Student: The target is Mini-ribonuclease 3 from Eubacteriales: MPQNPKQISPLTLAFLGDGVYELMVRDHLVRQHGSMPPGKLHQLCVRYVRAGAQYRAMQLLYDSLTEEEQTIFRRGRNASGMSVPKNACPTEYRYATGFEALWGYLFLKGEHQRLQQLFAQLLTLDLEGQPPPTAE

The starting binder is this nanobody: EVQLVESGGGLVQPGGSLRLSCAASGFTSGNYILSWVRQAPGKGLEWVATIYDDGDLKDYVDSVKGRFTISRDNAKKSLYLQMNSLRAEDTAVYYCARDYHYGGKYEYRGQGTLVTVSS

Computed backbone of the complex, before any changes:
Amino acid sequence: MPQNPKQISPLTLAFLGDGVYELMVRDHLVRQHGSMPPGKLHQLCVRYVRAGAQYRAMQLLYDSLTEEEQTIFRRGRNASGMSVPKNACPTEYRYATGFEALWGYLFLKGEHQRLQQLFAQLLTLDLEGQPPPTAE
Amino acid sequence: EVQLVESGGGLVQPGGSLRLSCAASGFTSGNYILSWVRQAPGKGLEWVATIYDDGDLKDYVDSVKGRFTISRDNAKKSLYLQMNSLRAEDTAVYYCARDYHYGGKYEYRGQGTLVTVSS
């Protein structure tokens, strides 16, 4: 549909971007590992697609984004209506939505080379991130 | 060096108000998320509120919605929590935290300020 991607709601962009990003991760893992039991591929995939990993990715990639890309990310981060565990801080889910909205946006614009550049950069990152000592 | 210093705690009667402050220093970037978390006696940390870097987006735990207001002044590098209609269950040590997120993780946290709500 020839809608302007900037006019599509952030949650709709995130819906698409969730699939686009996961496809890119799955494609990478299959090319890297070949045949594996699906359970093992799912375990590897979770390292990239879980909300915490997407939060960490955005922390590390944000400054390499264009102003336009940062704006799209913030629209997704700031969106209402996302599902968050009761009484939990919603920050990771907001950042994950922004990350996915950015992926969906770039995909609809046909910016496939840009998506590959960001994905290649993401693959060099430590998405597990070591937490600081907790006070709990 | 990064430092977060809370103040404004004290003893207050139920229904009363307090305003907490947090002075932040040593940050090299202004693009950071700030939160209030609290720890009641014998309990774990509970997330209370978060304000994002532009100051417009704010999130609150359900038990404080409508009673607490988080705000920030980026020029003064300060975080605030206006607490109204205080209840006994709000009694806790309140901490400000940078980049607080899933699972109670954070980059930095202050030493805390005690709020006691009692008759």

Where do they meet?

Tutor: On target helices and a neighboring loop. Numbering each chain sequentially, the binder's CDR2 reaches target R77, N78 and the stretch from P90 to Y95, while its framework rests against target N87 to P90. All structures and binding outcomes here are predicted by computation, not measured.

Student: Binder D59, in CDR2, touches target P90 and forms a salt bridge with R94; H101, in CDR3, touches target T91. In which direction does D59Y/H101W push binding?

Tutor: Sharply downward in the prediction, so the start remains our baseline. No reliable bound arrangement emerges. Either the lost charge pair or the added bulk could be responsible.

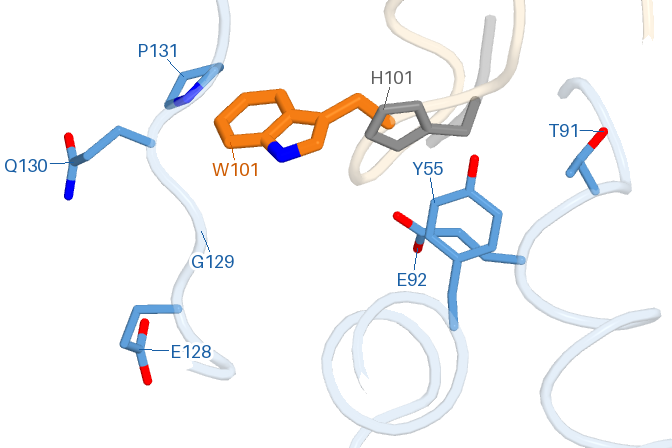
H101W is overlaid on the earlier pose near target Y55, T91 and E92, with the old side chain gray, the new orange and target residues blue. Each close-up shows one of several predicted models, with close polar atoms joined by dashes; the text goes by what most predictions agree on, which may be fewer bonds.

Student: Binder L57 lies against target N78 and R94. Does L57V tend to improve or spoil binding?

Tutor: It is predicted to spoil it badly, leaving no convincing complex. Valine is shorter and branches nearer the backbone, so it probably cannot fill leucine's place.

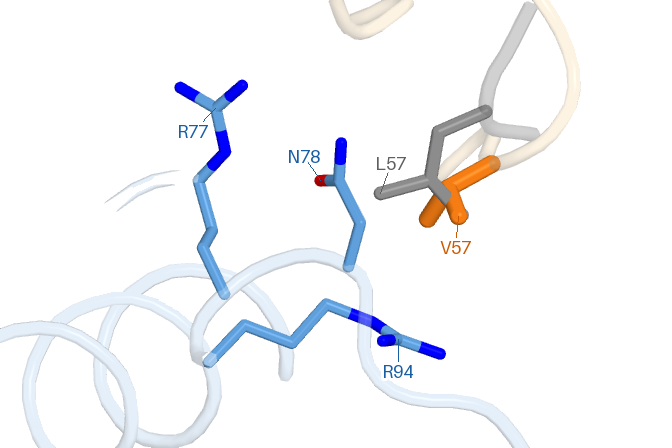
L57V is shown with target R77, N78 and R94.

Student: Binder T50 grazes target C89 and T91, and binder E107 grazes P132. How would you describe the impact of T50N/E107M?

Tutor: Negligible, by prediction, and the baseline stays. N50 hydrogen-bonds to target T91, which binder I33 now also touches, while M107 has no lasting partner. The new bond may only repay the cost of displacing water.

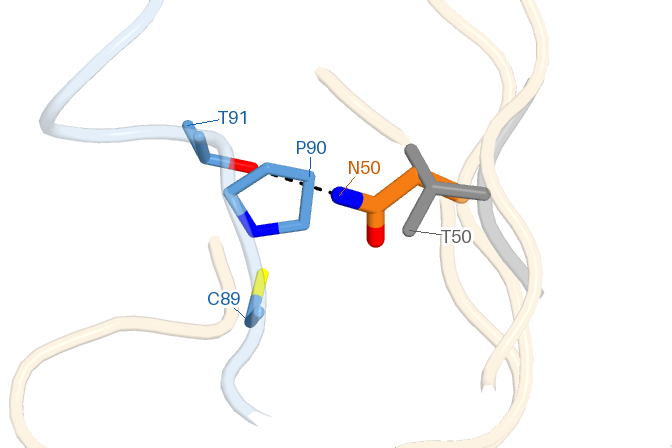
T50N is shown with target C89, P90 and T91.

Student: Back to binder H101, against target T91. Does the H101T variant bind more tightly than the baseline?

Tutor: Yes, it is predicted to, and it becomes the baseline. The binder shifts, and T101 nestles against target Y55, T91 and E92, hydrogen-bonding to E92. A compact side chain with a hydroxyl seems to fit better than a ring.

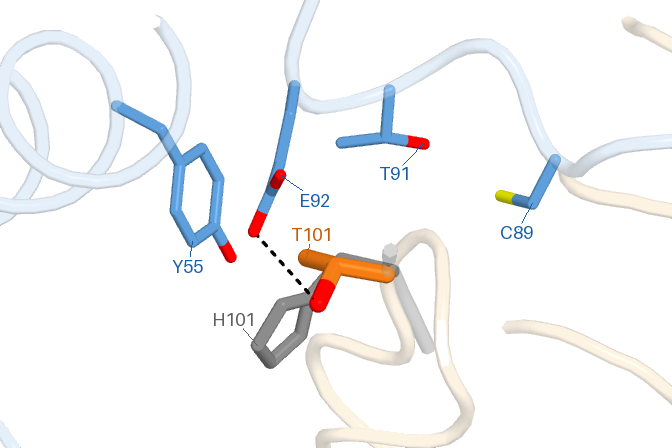
H101T is shown with target Y55, T91 and E92.

Student: Binder N31, in CDR1, touches target Y62. Binder Y52 sits among R77, T91, R94 and Y95, hydrogen-bonding to T91. Would you estimate that N31D/Y52W improves, impairs or maintains binding?

Tutor: It greatly impairs predicted binding, and the binder's placement becomes uncertain. Tryptophan may crowd the site while sacrificing tyrosine's hydroxyl, or D31 may repel nearby target D63.

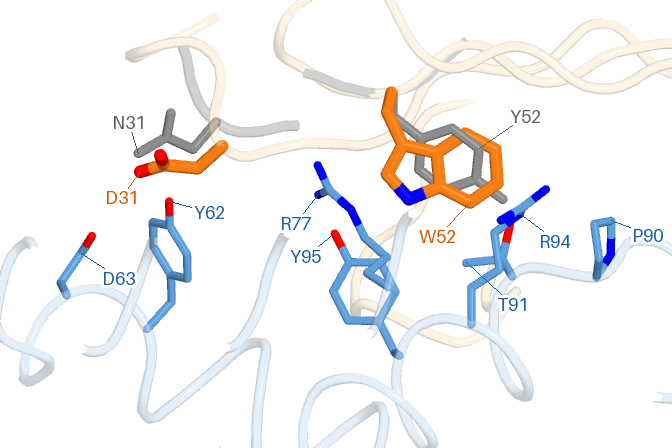
N31D/Y52W is overlaid on the earlier pose near target Y62, D63, T91 and Y95.

Student: Binder D53 forms a salt bridge with target R77, and T101 has its bond to target E92. Which way does D53S/T101V push binding?

Tutor: Downward, as modelled. S53 only brushes R77. V101 keeps threonine's neighbors but cannot make its hydrogen bond. Either polar loss could explain the decline.

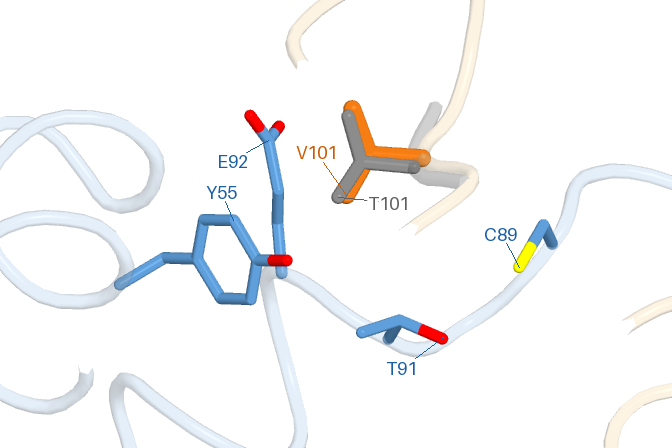
T101V is shown with target Y55, T91 and E92.

Student: Binder N31 touches target Y62, D54 pairs with target R77, and L57 meets target N78 and R94. Does N31L/D54N/L57V tend to help or spoil binding?

Tutor: It spoils predicted binding severely, with no dependable arrangement. L57V was already damaging alone and may suffice here, so we learn little about the other changes.

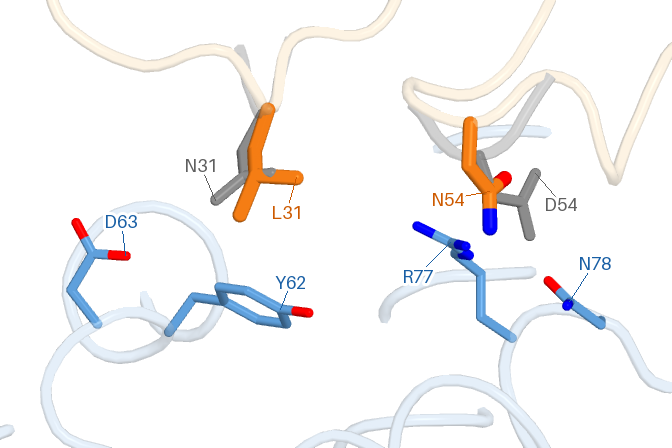
N31L/D54N is overlaid on the earlier pose near target Y62, D63, R77 and N78.

Student: In this baseline, binder E107 forms a salt bridge with target R56. What is the impact of E107Y?

Tutor: Negligible in the prediction, so it is not kept. Y107 just grazes target P132, while binder I33 gains contact with T91 and binder Y108 with P132. Perhaps the bridge is worth little, or those gains offset its loss.

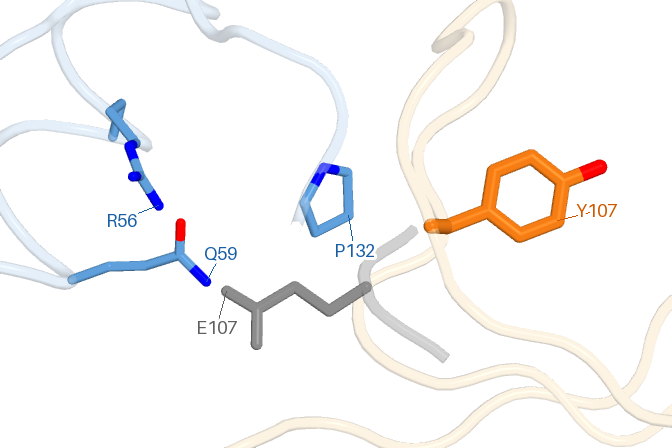
E107Y is shown with target R56, Q59 and P132.

Student: Binder D99, in CDR3, only skims target Y55 and Q59. Does the D99G variant bind more tightly?

Tutor: No, predicted binding is weaker. G99 skims the same residues, but binder T101 loses its hold on target Y55 and E92. New contacts from binder D54, Y100 and Y102 to target N78, Y55 and R50, respectively, do not compensate. Glycine's flexibility may let the loop rearrange.

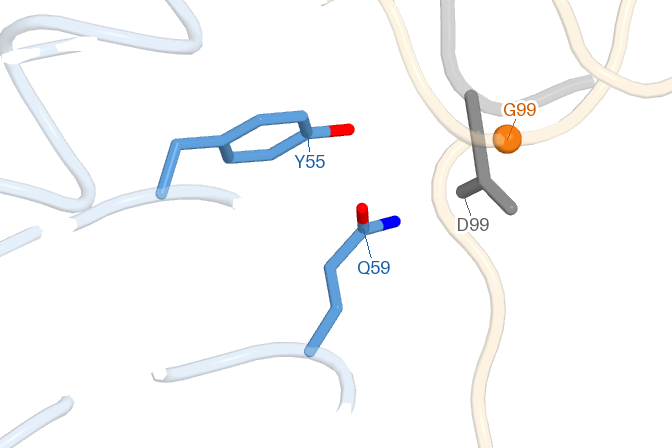
D99G is shown with target Y55 and Q59.

Student: Binder L34 has no stable target contact, T101 meets target Y55, T91 and E92, and E107 pairs with target R56. Does L34M/T101G/E107D improve, impair or maintain binding?

Tutor: It is expected to impair it greatly, and no credible complex appears. Removing the side chain at 101 is a plausible cause, though the other changes may contribute.

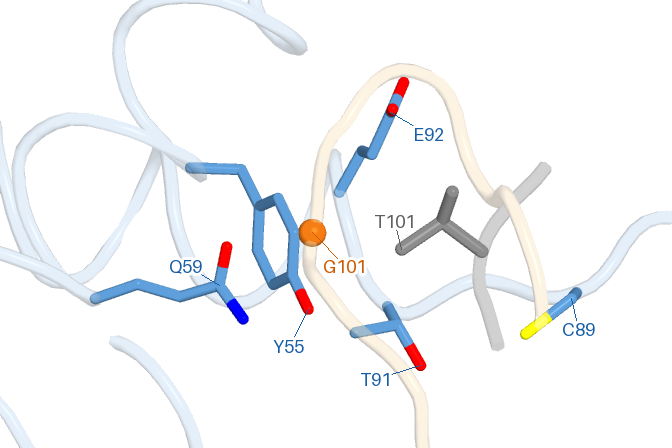
T101G is overlaid on the earlier pose near target Y55, T91 and E92.

Student: Binder D54 pairs with target R77, L57 leans on target N78 and R94, and D99 skims target Y55 and Q59. Where does D54Q/L57Y/D99E push binding?

Tutor: Far downward in the prediction, with no trustworthy placement to inspect. A lost charge, a bulky ring and a longer acid could each disturb the fit.

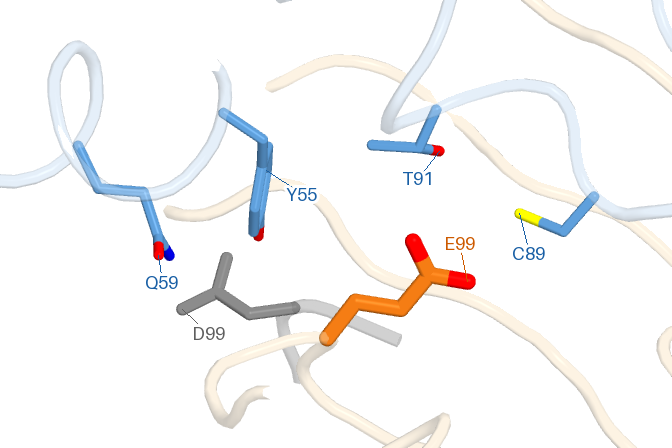
D99E is overlaid on the earlier pose near target Y55 and Q59.

Student: Binder N31 touches target Y62, I33 touches target Y95, and K105 sits near the similarly charged target R50. Does N31R/I33P/K105N tend to improve or spoil binding?

Tutor: It improves predicted binding, and all three changes enter the baseline. R31 keeps Y62 and adds a salt bridge to target D63. P33 touches target Y55 and Y95, binder D99 hydrogen-bonds to Y55, and N105 has no steady partner. Relieved repulsion, the new charge pair or a stiffer CDR1 could each help.

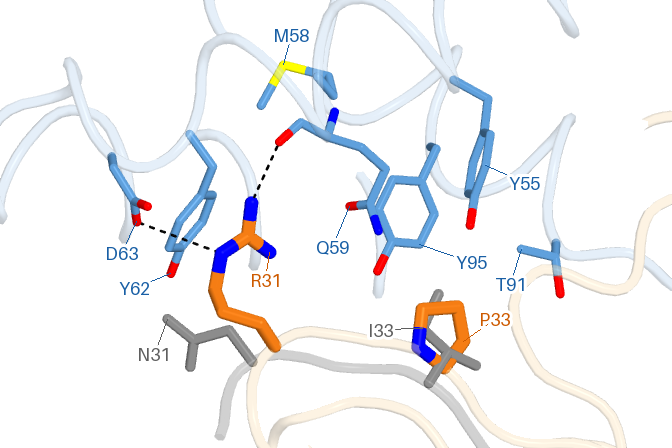
N31R/I33P is shown with target Y55, Y62, D63 and Y95.

Student: Binder G30, in CDR1, makes no lasting target contact. How would you describe the impact of G30Y?

Tutor: Negligible, as computed, so glycine stays. Tyrosine finds no lasting contact either, presumably because this position lies outside the interface.

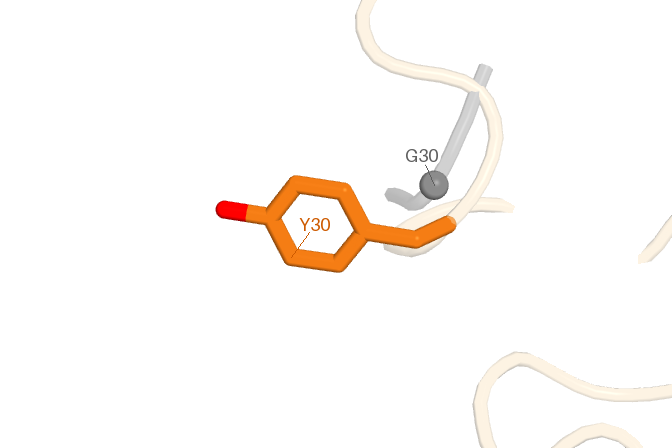
G30Y is shown with no target residue close enough to draw.

Student: Binder R31 touches target Y62 and pairs with D63, while binder E107 now lacks a steady partner. Does the R31N/E107Y variant bind more tightly than the baseline?

Tutor: Yes, it is predicted to, and it becomes the baseline. The restored N31 touches target Y62 and Y95, with a hydrogen bond to Y95 and a backbone hydrogen bond to Q59. Binder D99 also bonds to Q59, while P33 loses Y95. Y107 makes no stable contact. Asparagine may fit differently now that proline is nearby, but neither change is isolated in this background.

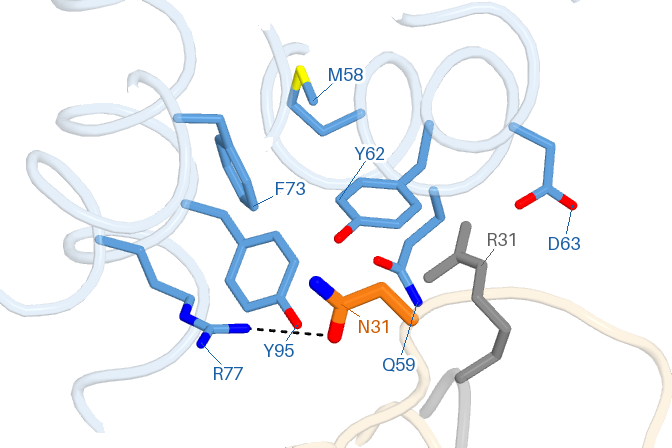
R31N is shown with target Q59, Y62, D63 and Y95.

Student: Binder D99 now rests on target Y55 and hydrogen-bonds to Y55 and Q59. Would you estimate that D99G improves, impairs or maintains binding here?

Tutor: It impairs predicted binding. G99 merely brushes Y55, binder P33 loses Y55, and binder Y102 loses target P85 and Y93. Again the losses spread, suggesting that aspartate helps organize its surroundings.

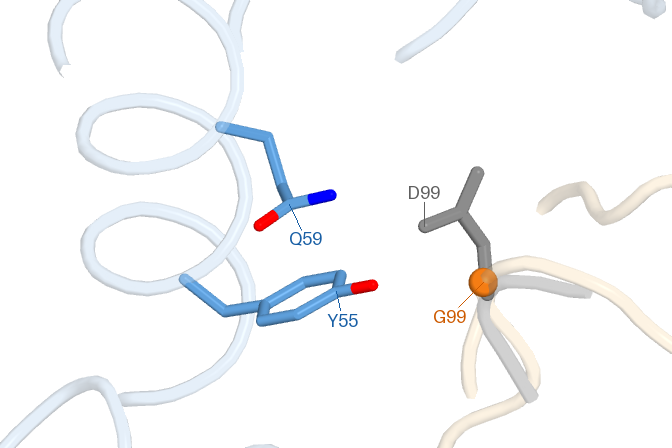
D99G is shown with target Y55 and Q59.

Student: Which design comes out best overall?

Tutor: The one carrying I33P/H101T/K105N/E107Y. It is predicted to bind far better than the start, with a confidently modelled interface: EVQLVESGGGLVQPGGSLRLSCAASGFTSGNYPLSWVRQAPGKGLEWVATIYDDGDLKDYVDSVKGRFTISRDNAKKSLYLQMNSLRAEDTAVYYCARDYTYGGNYYYRGQGTLVTVSS

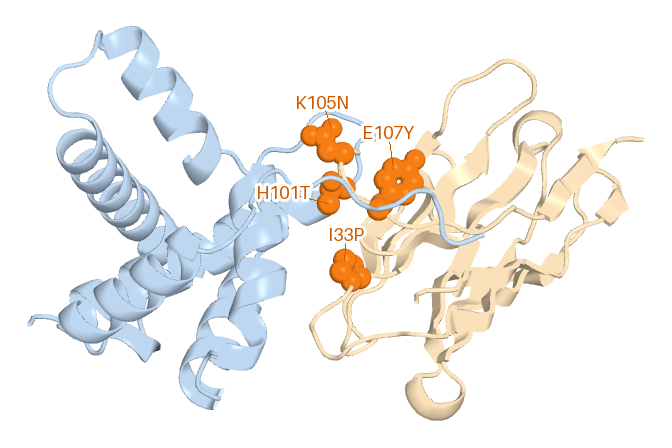
The whole final complex has the target in pale blue, the binder in pale orange and the side chains that differ from the start as orange spheres.

Student: What does this target want from a binder?

Tutor: The predictions favor an acidic CDR2 facing the target's arginines: D53 with R74 and R77, D54 with R77, and D59 with R94. Alongside them, they favor keeping the ring and hydroxyl of binder Y52 at target T91 and leucine's reach at 57, with framework W47 covering target N87 to P90.

Around target Y55, Q59 and E92, they favor compact polar side chains, especially binder T101 and D99, both supported by single changes. Binder N31, P33 and an uncharged 105 belong to the favored combination, though their separate contributions are uncertain. Positions 30 and 107 appear tolerant.

They argue against valine at 57 and glycine at 99. Less certainly, since those changes come in groups, they also disfavor removing the CDR2 acids, enlarging 52 or 57, and putting tryptophan, valine or glycine at 101.